How does a binder grip a surface where greasy leucine and phenylalanine side chains lie among acids, histidines and loop backbone? Covering nonpolar groups is favorable, but every polar group stripped of water needs a new partner. That is the problem posed by this site on a putative XRE family transcriptional regulator from Streptococcus.

The target sequence: MALDQFVAERIQTLRKDFHLTQEQLAEAAGLDVSSIAKIERGERSNIKVNTLEKIVDAFGLSMSTFFQQHVHDKDENASNDLSFEKFQKTLLRLSPEKRKEYLKLFEAIVNVESMQY

The starting nanobody: EVQLVESGGGLVQPGGSLTLSCAASGFISSINWEAWYRQAPGKKRELVAGILGGRFTSYDDSVKGRFTISRDNAKNSVYLQMNSLRAEDTAVYYCARVVDLGGRGYRWVWGQGTLVTVSS

Folding the sequences together gives this model.
Amino acid sequence: MALDQFVAERIQTLRKDFHLTQEQLAEAAGLDVSSIAKIERGERSNIKVNTLEKIVDAFGLSMSTFFQQHVHDKDENASNDLSFEKFQKTLLRLSPEKRKEYLKLFEAIVNVESMQY
Amino acid sequence: EVQLVESGGGLVQPGGSLTLSCAASGFISSINWEAWYRQAPGKKRELVAGILGGRFTSYDDSVKGRFTISRDNAKNSVYLQMNSLRAEDTAVYYCARVVDLGGRGYRWVWGQGTLVTVSS
Repeated sequence: MALDQFVAERIQTLRKDFHLTQEQLAEAAGLDVSSIAKIERGERSNIKVNTLEKIVDAFGLSMSTFFQQHVHDKDENASNDLSFEKFQKTLLRLSPEKRKEYLKLFEAIVNVESMQY
Repeated sequence: EVQLVESGGGLVQPGGSLTLSCAASGFISSINWEAWYRQAPGKKRELVAGILGGRFTSYDDSVKGRFTISRDNAKNSVYLQMNSLRAEDTAVYYCARVVDLGGRGYRWVWGQGTLVTVSS
């Protein structure tokens, strides 16, 4: 799965889990009313990092958490390890150039979160 | 560890009112999805009302205009005001929230449930 497809699917999954319309999420993220719909349909092939940050902030999640697999914690024994495995598989499907780009972004995110001094 | 405790359930007559409370304990770094779900025996758990980021509310059509979800930031608690109660509102009500665990992802956390019975 390409990274842009993963992002679009993750946005849709969270939006539906939180019972939001595409327009409500766009409003919460401070985006044009059609932005979420275009992203979810794959009509926006080059999502800017700033746009993604606005969407993730609207969900109230950190960027690192956004990329991890959500597991519904009902009566199942699923673990965060399954989320990490799915994310690793997604990264391995990317071209080496794209993977390097996104790993740089993730490294920056992790460094900010680990800087507690 | 985040824990949720519901309260305020009970027996009430049709047309009556109840206020459900959901108190959260433990460390909570951000406010995400917070919601009330309900489940009648033999039925699927369904959304009643939710609030995203303390701002954007969503309601099931069957409760619009009768139920109101709200949040008290100081107490880190979520409430469901239920008015004009009907027999079909009888269910176990569960509060739920999404908790961001930082580098470990996020999880759904559920309360144990509180029973609401609407009966004459």

Every structure and outcome here comes from computation, with nothing measured at the bench. Each variant is compared with its parent, the best design so far. Numbering is sequential along each chain and follows no antibody scheme.

In the binder's CDR3, Gly105 grazes target Thr65 and Gln68. What happens on changing Gly105 to Leu?

Prediction: A large loss, and the complex cannot be modelled with confidence. The loop may need glycine's small size or backbone freedom.

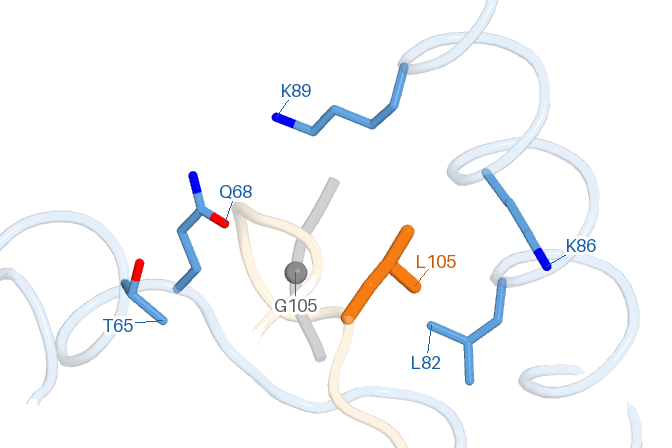
Gly105 to Leu, with the old residue gray, the new one orange, and target residues including Thr65 and Gln68 blue. Each close-up shows one of several predicted models, with close polar atoms joined by dashes; the discussion ignores those that don't recur across predictions.

What about a smaller substitution beside the same target residues, Gly105 to Ala?

Prediction: This variant also comes out behind, though less severely, and its placement is uncertain too. Even a methyl group seems costly, but there are no reliable contacts to show why.

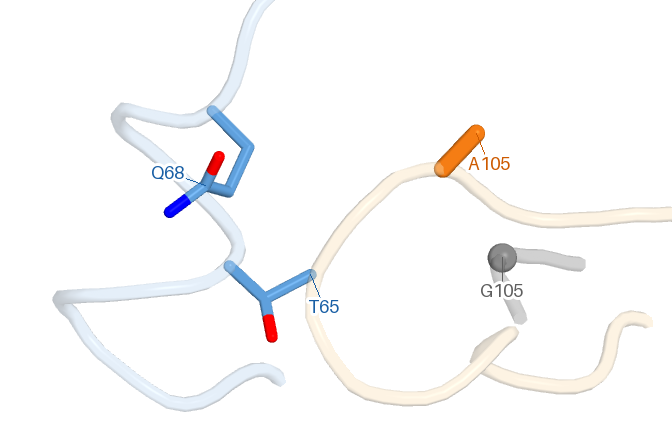
Gly105 to Ala, with target Thr65 and Gln68.

Arg107 in CDR3 just reaches target Asn80. How does Arg107 to His fare?

Prediction: No real change, so the parent stays. Histidine finds no lasting partner, suggesting that arginine contributes little in this pose.

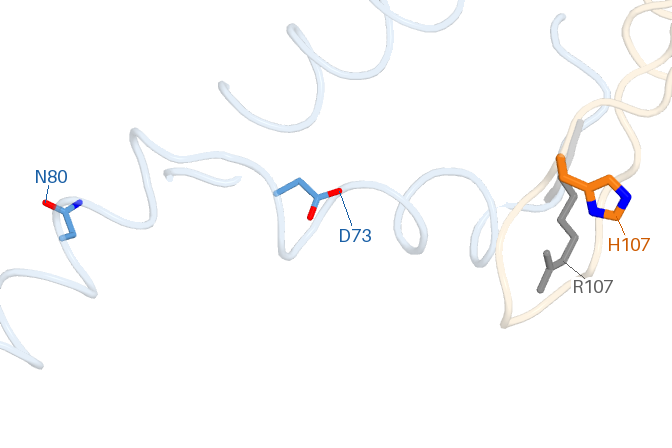
Arg107 to His, with target Asp73 and Asn80.

And if that marginal contact is handed to a neutral amide, Arg107 to Asn?

Prediction: Another tie. Asparagine rests against target His72, but the added contact brings no advantage, and arginine is retained.

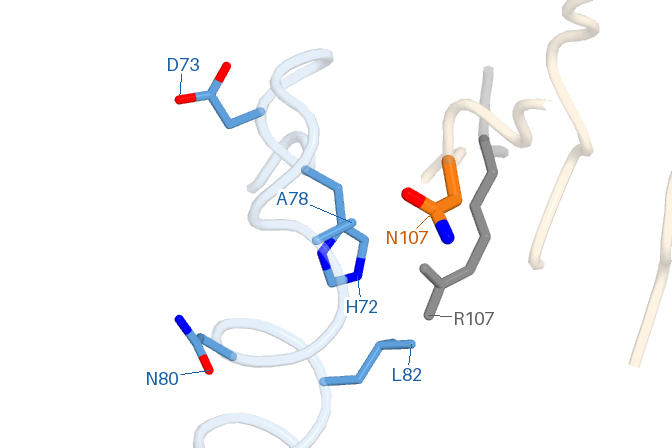
Arg107 to Asn, near target His72, Asp73 and Asn80.

Trp108 in CDR3 skims target Asp17, Phe18, His72 and Asp73. What follows from Trp108 to Phe?

Prediction: The variant is level with the parent and is set aside. Phenylalanine brushes the two aspartates, while binder Tyr106 picks up target Asp17 and Phe18. Ring size may matter little while this position is so loosely engaged.

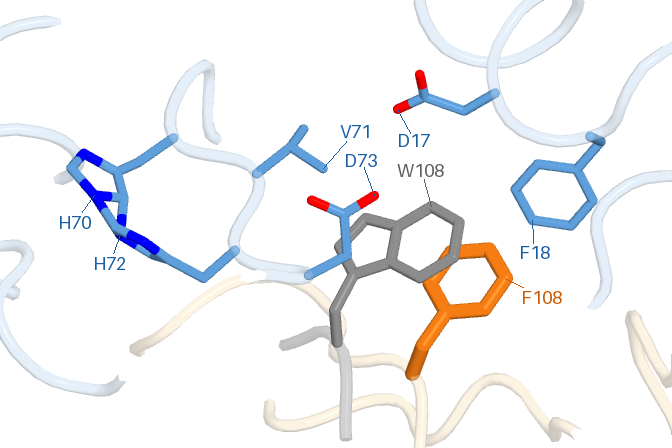
Trp108 to Phe, among target Asp17, Phe18, His72 and Asp73.

In CDR1, Ser30 hydrogen-bonds to the backbone of target Gly60. What does Ser30 to Asn do?

Prediction: Predicted binding holds steady, and serine stays. Asparagine gives up the bond and only grazes target Gly60 and Leu61, so that bond appears dispensable.

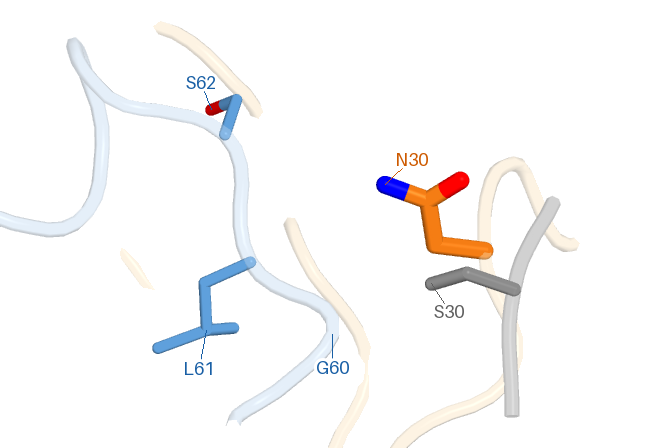
Ser30 to Asn, with target Gly60, Leu61 and Ser62.

Leu101 in CDR3 has no consistent partner on the target. What is the effect of Leu101 to Thr?

Prediction: Essentially none, and the parent stands. Threonine is equally unengaged, which probably explains the indifference.

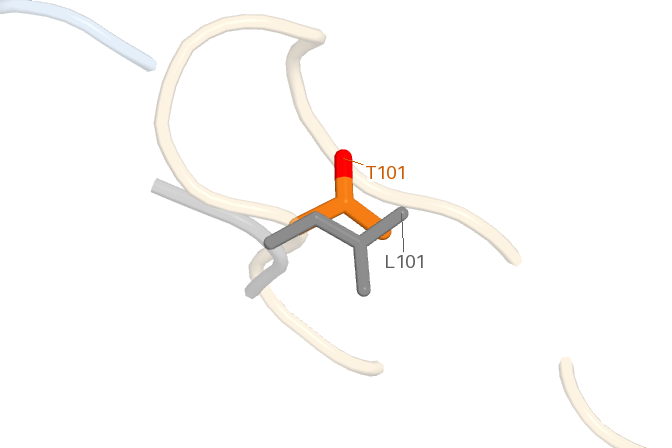
Leu101 to Thr, with the old binder overlaid on the new pose and no target residue near enough to draw.

Tyr106 in CDR3 lies against target Leu14, Leu61 and Thr65. How does Tyr106 to Leu compare?

Prediction: It comes out ahead and becomes the parent. Leucine keeps the Leu61 and Thr65 contacts, and its backbone pairs with that of target His70 and His72. Binder Trp108 also bonds to the His72 backbone, and binder Arg107 forms a salt bridge with target Asp73. The smaller side chain plausibly lets CDR3 lie alongside this target loop, satisfying polar backbone groups on both sides.

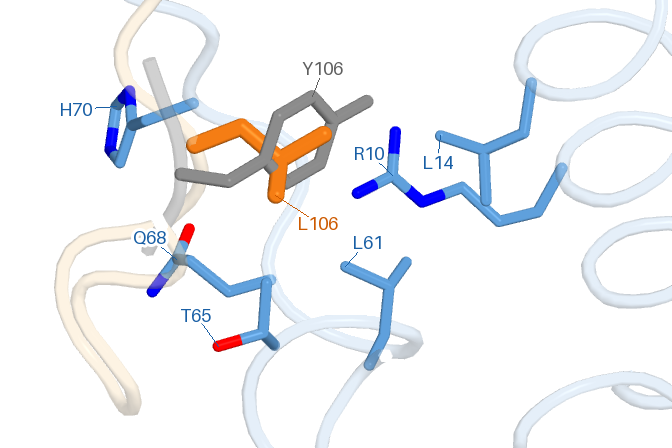
Tyr106 to Leu, near target Leu14, Leu61, Thr65 and His70.

Besides its backbone pairing, binder Trp108 now presses against target Phe18, Asp73 and Lys74. What comes of Trp108 to Tyr?

Prediction: Predicted binding is much weaker. The pose shifts, and tyrosine keeps Asp73 and Lys74 but loses Phe18 and the His72 bond. Phenylalanine is tolerated in the earlier, looser arrangement, but this closer fit seems to need the broad indole ring.

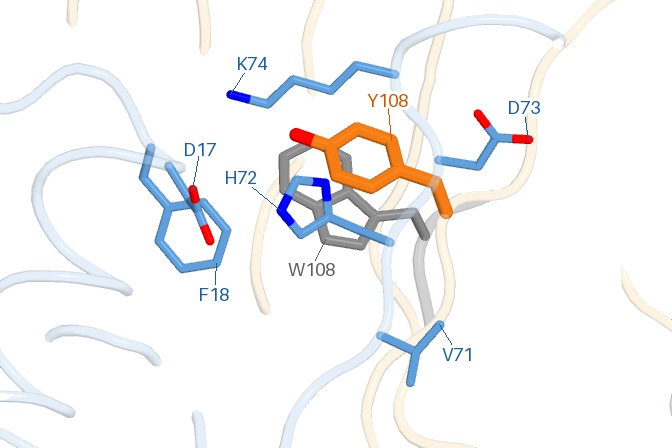
Trp108 to Tyr, near target Phe18, His72, Asp73 and Lys74.

Val98 in CDR3 also meets target Phe18. What happens with one more carbon, Val98 to Ile?

Prediction: The variant falls far behind, with no dependable model of the complex. Crowding near Phe18 is a reasonable guess, though no contacts confirm it.

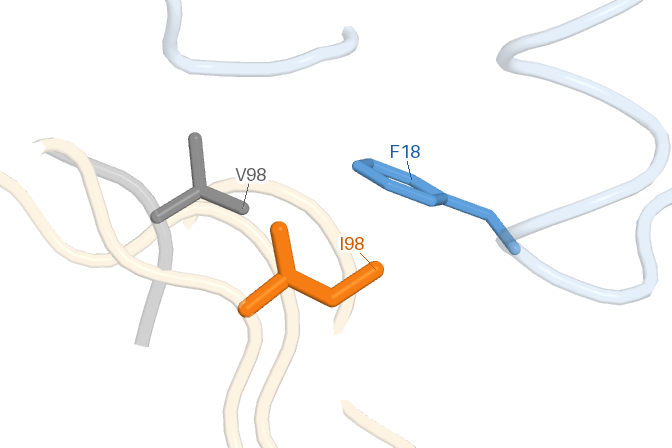
Val98 to Ile, with target Phe18.

Asn32 in CDR1 sits against target Gly60 and hydrogen-bonds to its backbone. Where does Asn32 to Gly lead?

Prediction: To a gain, and the substitution is carried forward. Glycine only skims target Phe59, Gly60 and Leu61, but the binder resettles, bringing its Leu52 onto target Ala58 and its Gly105 backbone into a bond with target Gln68. Other contacts go, including binder Ser58's bond to target His19. Removing the side chain may allow a better overall fit.

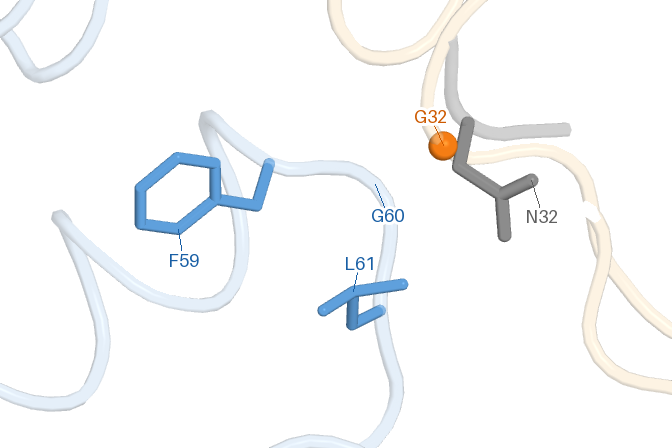
Asn32 to Gly, with the old binder overlaid on the new pose beside target Phe59, Gly60 and Leu61.

Binder Leu106 rests on target Leu61 and Thr65. How does a polar residue of similar size fare, Leu106 to Asn?

Prediction: A large predicted loss. Asparagine makes only glancing contacts with these residues and their neighbors. Tyrosine and leucine both offer nonpolar surface here, which an amide probably cannot replace.

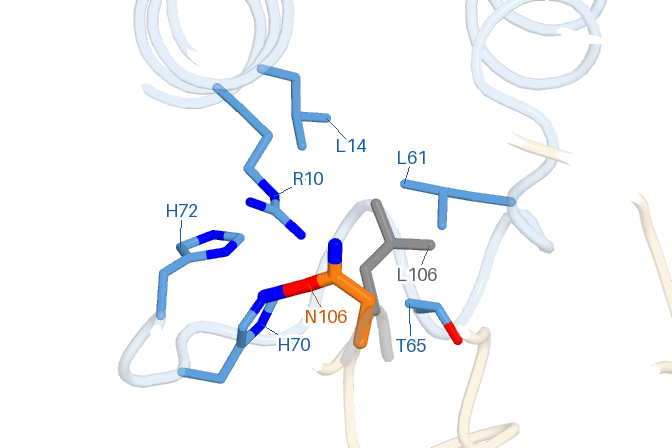
Leu106 to Asn, with the old binder overlaid on the new pose near target Leu14, Leu61 and Thr65.

In this parent, binder Ser30 only brushes target Gly60. What about Ser30 to Arg?

Prediction: It is a draw, so serine remains. Arginine lies along target Gly60, Leu61 and Ser62. As the pose shifts, binder Asp100 gains bonds to Ser62 while binder Leu52 leaves target Phe18, and such exchanges may cancel.

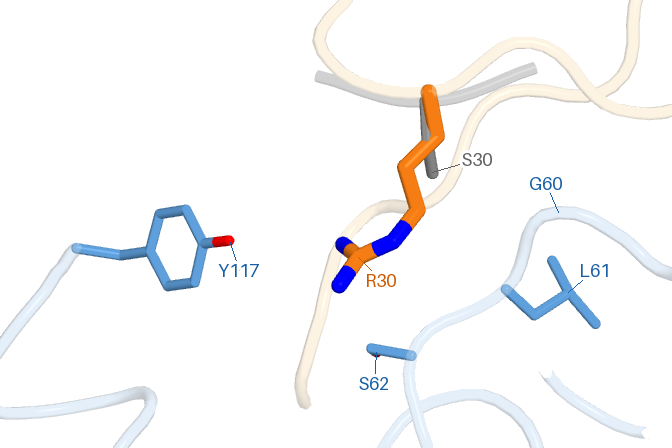
Ser30 to Arg, with the old binder overlaid on the new pose near target Gly60, Leu61 and Ser62.

The backbone of Gly103 in CDR3 hydrogen-bonds to target Gln68. What results from Gly103 to Phe?

Prediction: Predicted binding weakens. The bond disappears and phenylalanine hardly reaches Gln68, although binder Asp100 gains bonds to target Ser62. A bulky residue may disturb the turn that presents this backbone.

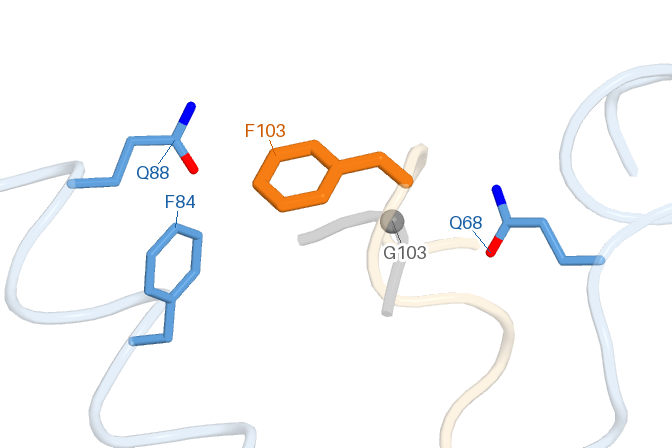
Gly103 to Phe, with target Gln68, Phe84 and Gln88.

Leu52 in CDR2 nestles among target Phe18, Leu20, Ala58 and Phe59. How does Leu52 to Thr turn out?

Prediction: It comes out far behind. Threonine hydrogen-bonds to the Ala58 backbone, and binder Gly53 to that of Phe59, but leucine's packing is gone. The new bonds apparently cannot repay the loss of cover on this hydrophobic patch.

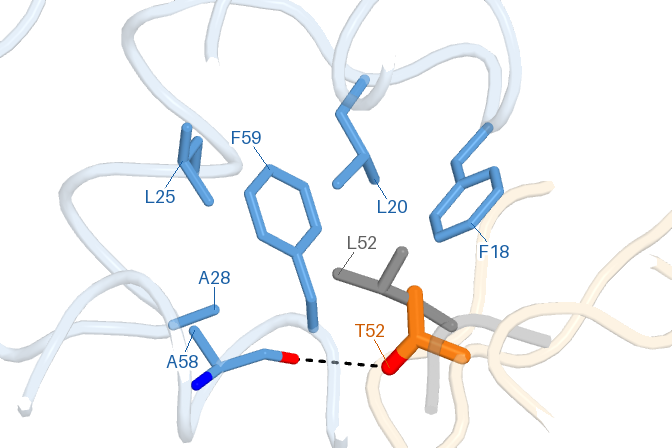
Leu52 to Thr, among target Phe18, Leu20, Ala58 and Phe59.

Phe56 in CDR2 leans on Gln24, Glu27 and Ala28 of a target helix. What does Phe56 to Val bring?

Prediction: Predicted binding is stronger, making this variant the parent. Valine touches the same residues in a shifted pose. Binder Arg55 now bonds to the Ala28 backbone, and the backbone of binder Thr57 to Gln24, though some packing by binder Leu52 and Leu106 is lost. A compact side chain probably lets CDR2 approach this partly polar helix more closely.

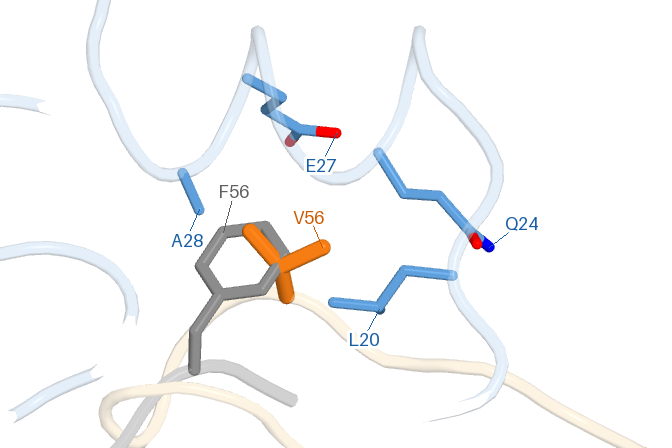
Phe56 to Val, with target Leu20, Gln24, Glu27 and Ala28.

Given that backbone bond from binder Thr57 to target Gln24, what should we expect of Thr57 to Pro?

Prediction: No appreciable difference, and threonine is kept. The bond survives, and since proline has no backbone NH, it presumably runs through the carbonyl oxygen.

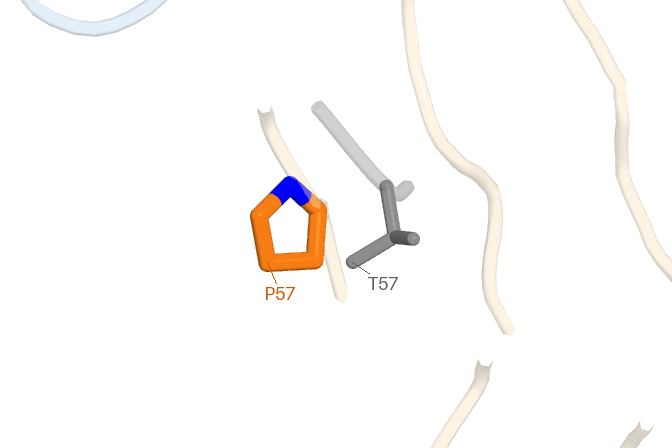
Thr57 to Pro, with no target residue near enough to draw.

Binder Trp108 still contacts target Phe18, Asp73 and Lys74 and pairs with the His72 backbone. With acidic groups nearby, how does Trp108 to Arg fare?

Prediction: The predicted loss is large. Arginine forms a salt bridge with target Asp17 but gives up tryptophan's contacts, while binder Trp33 and Tyr37 lose their hold on target His19. As with tyrosine, the likely cost is the missing indole between Phe18 and the target loop.

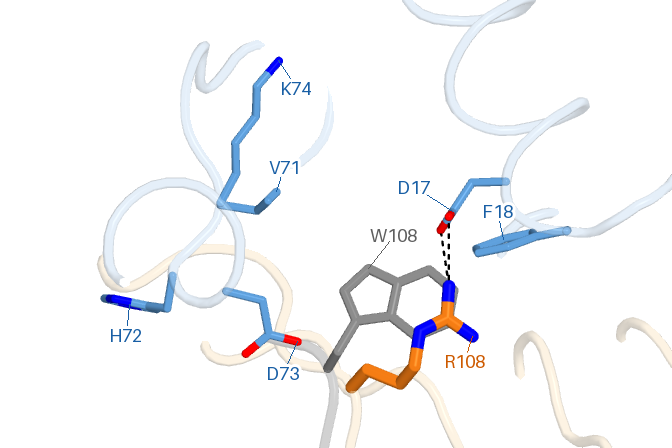
Trp108 to Arg, near target Asp17, Phe18, His72 and Asp73.

The best design of the series combines Tyr106 to Leu, Asn32 to Gly and Phe56 to Val. It comes out far ahead of the start in the prediction, with a confidently modelled interface.

Its sequence: EVQLVESGGGLVQPGGSLTLSCAASGFISSIGWEAWYRQAPGKKRELVAGILGGRVTSYDDSVKGRFTISRDNAKNSVYLQMNSLRAEDTAVYYCARVVDLGGRGLRWVWGQGTLVTVSS

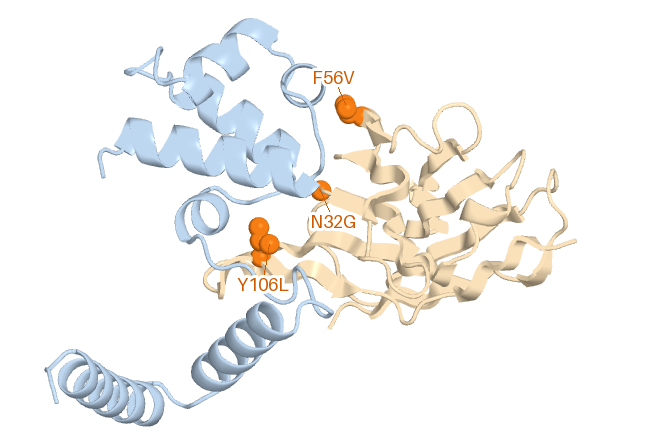
The whole final complex, with the target pale blue, the binder pale orange and side chains that differ from the start as orange spheres.

So what does this target want from a binder? The predictions favor well-fitted nonpolar side chains at the center: binder Val98 and Trp108 on target Phe18, Leu52 on target Ala58 and Phe59, and Leu106 on target Leu61 and Val71. Around them, they favor backbone pairing between CDR3 and target His70 and His72, and small binder residues, with glycine at 32, 103 and 105 and valine at 56. In the model, binder Trp33, Tyr37 and Leu47 also surround target His19, and binder Asp100 bonds to target Ser62 and Thr65, although no variant tests these positions.

Binder positions 30, 57, 101 and 107 tolerate the substitutions tried, though the latter two are varied only in a parent where they have little contact. The predictions argue against enlarging Val98 or the glycines at 103 and 105, making 52 or 106 small and polar, and replacing Trp108 once it is seated. At these central positions, they favor keeping the hydrophobic fit over trading it for a new hydrogen bond or salt bridge.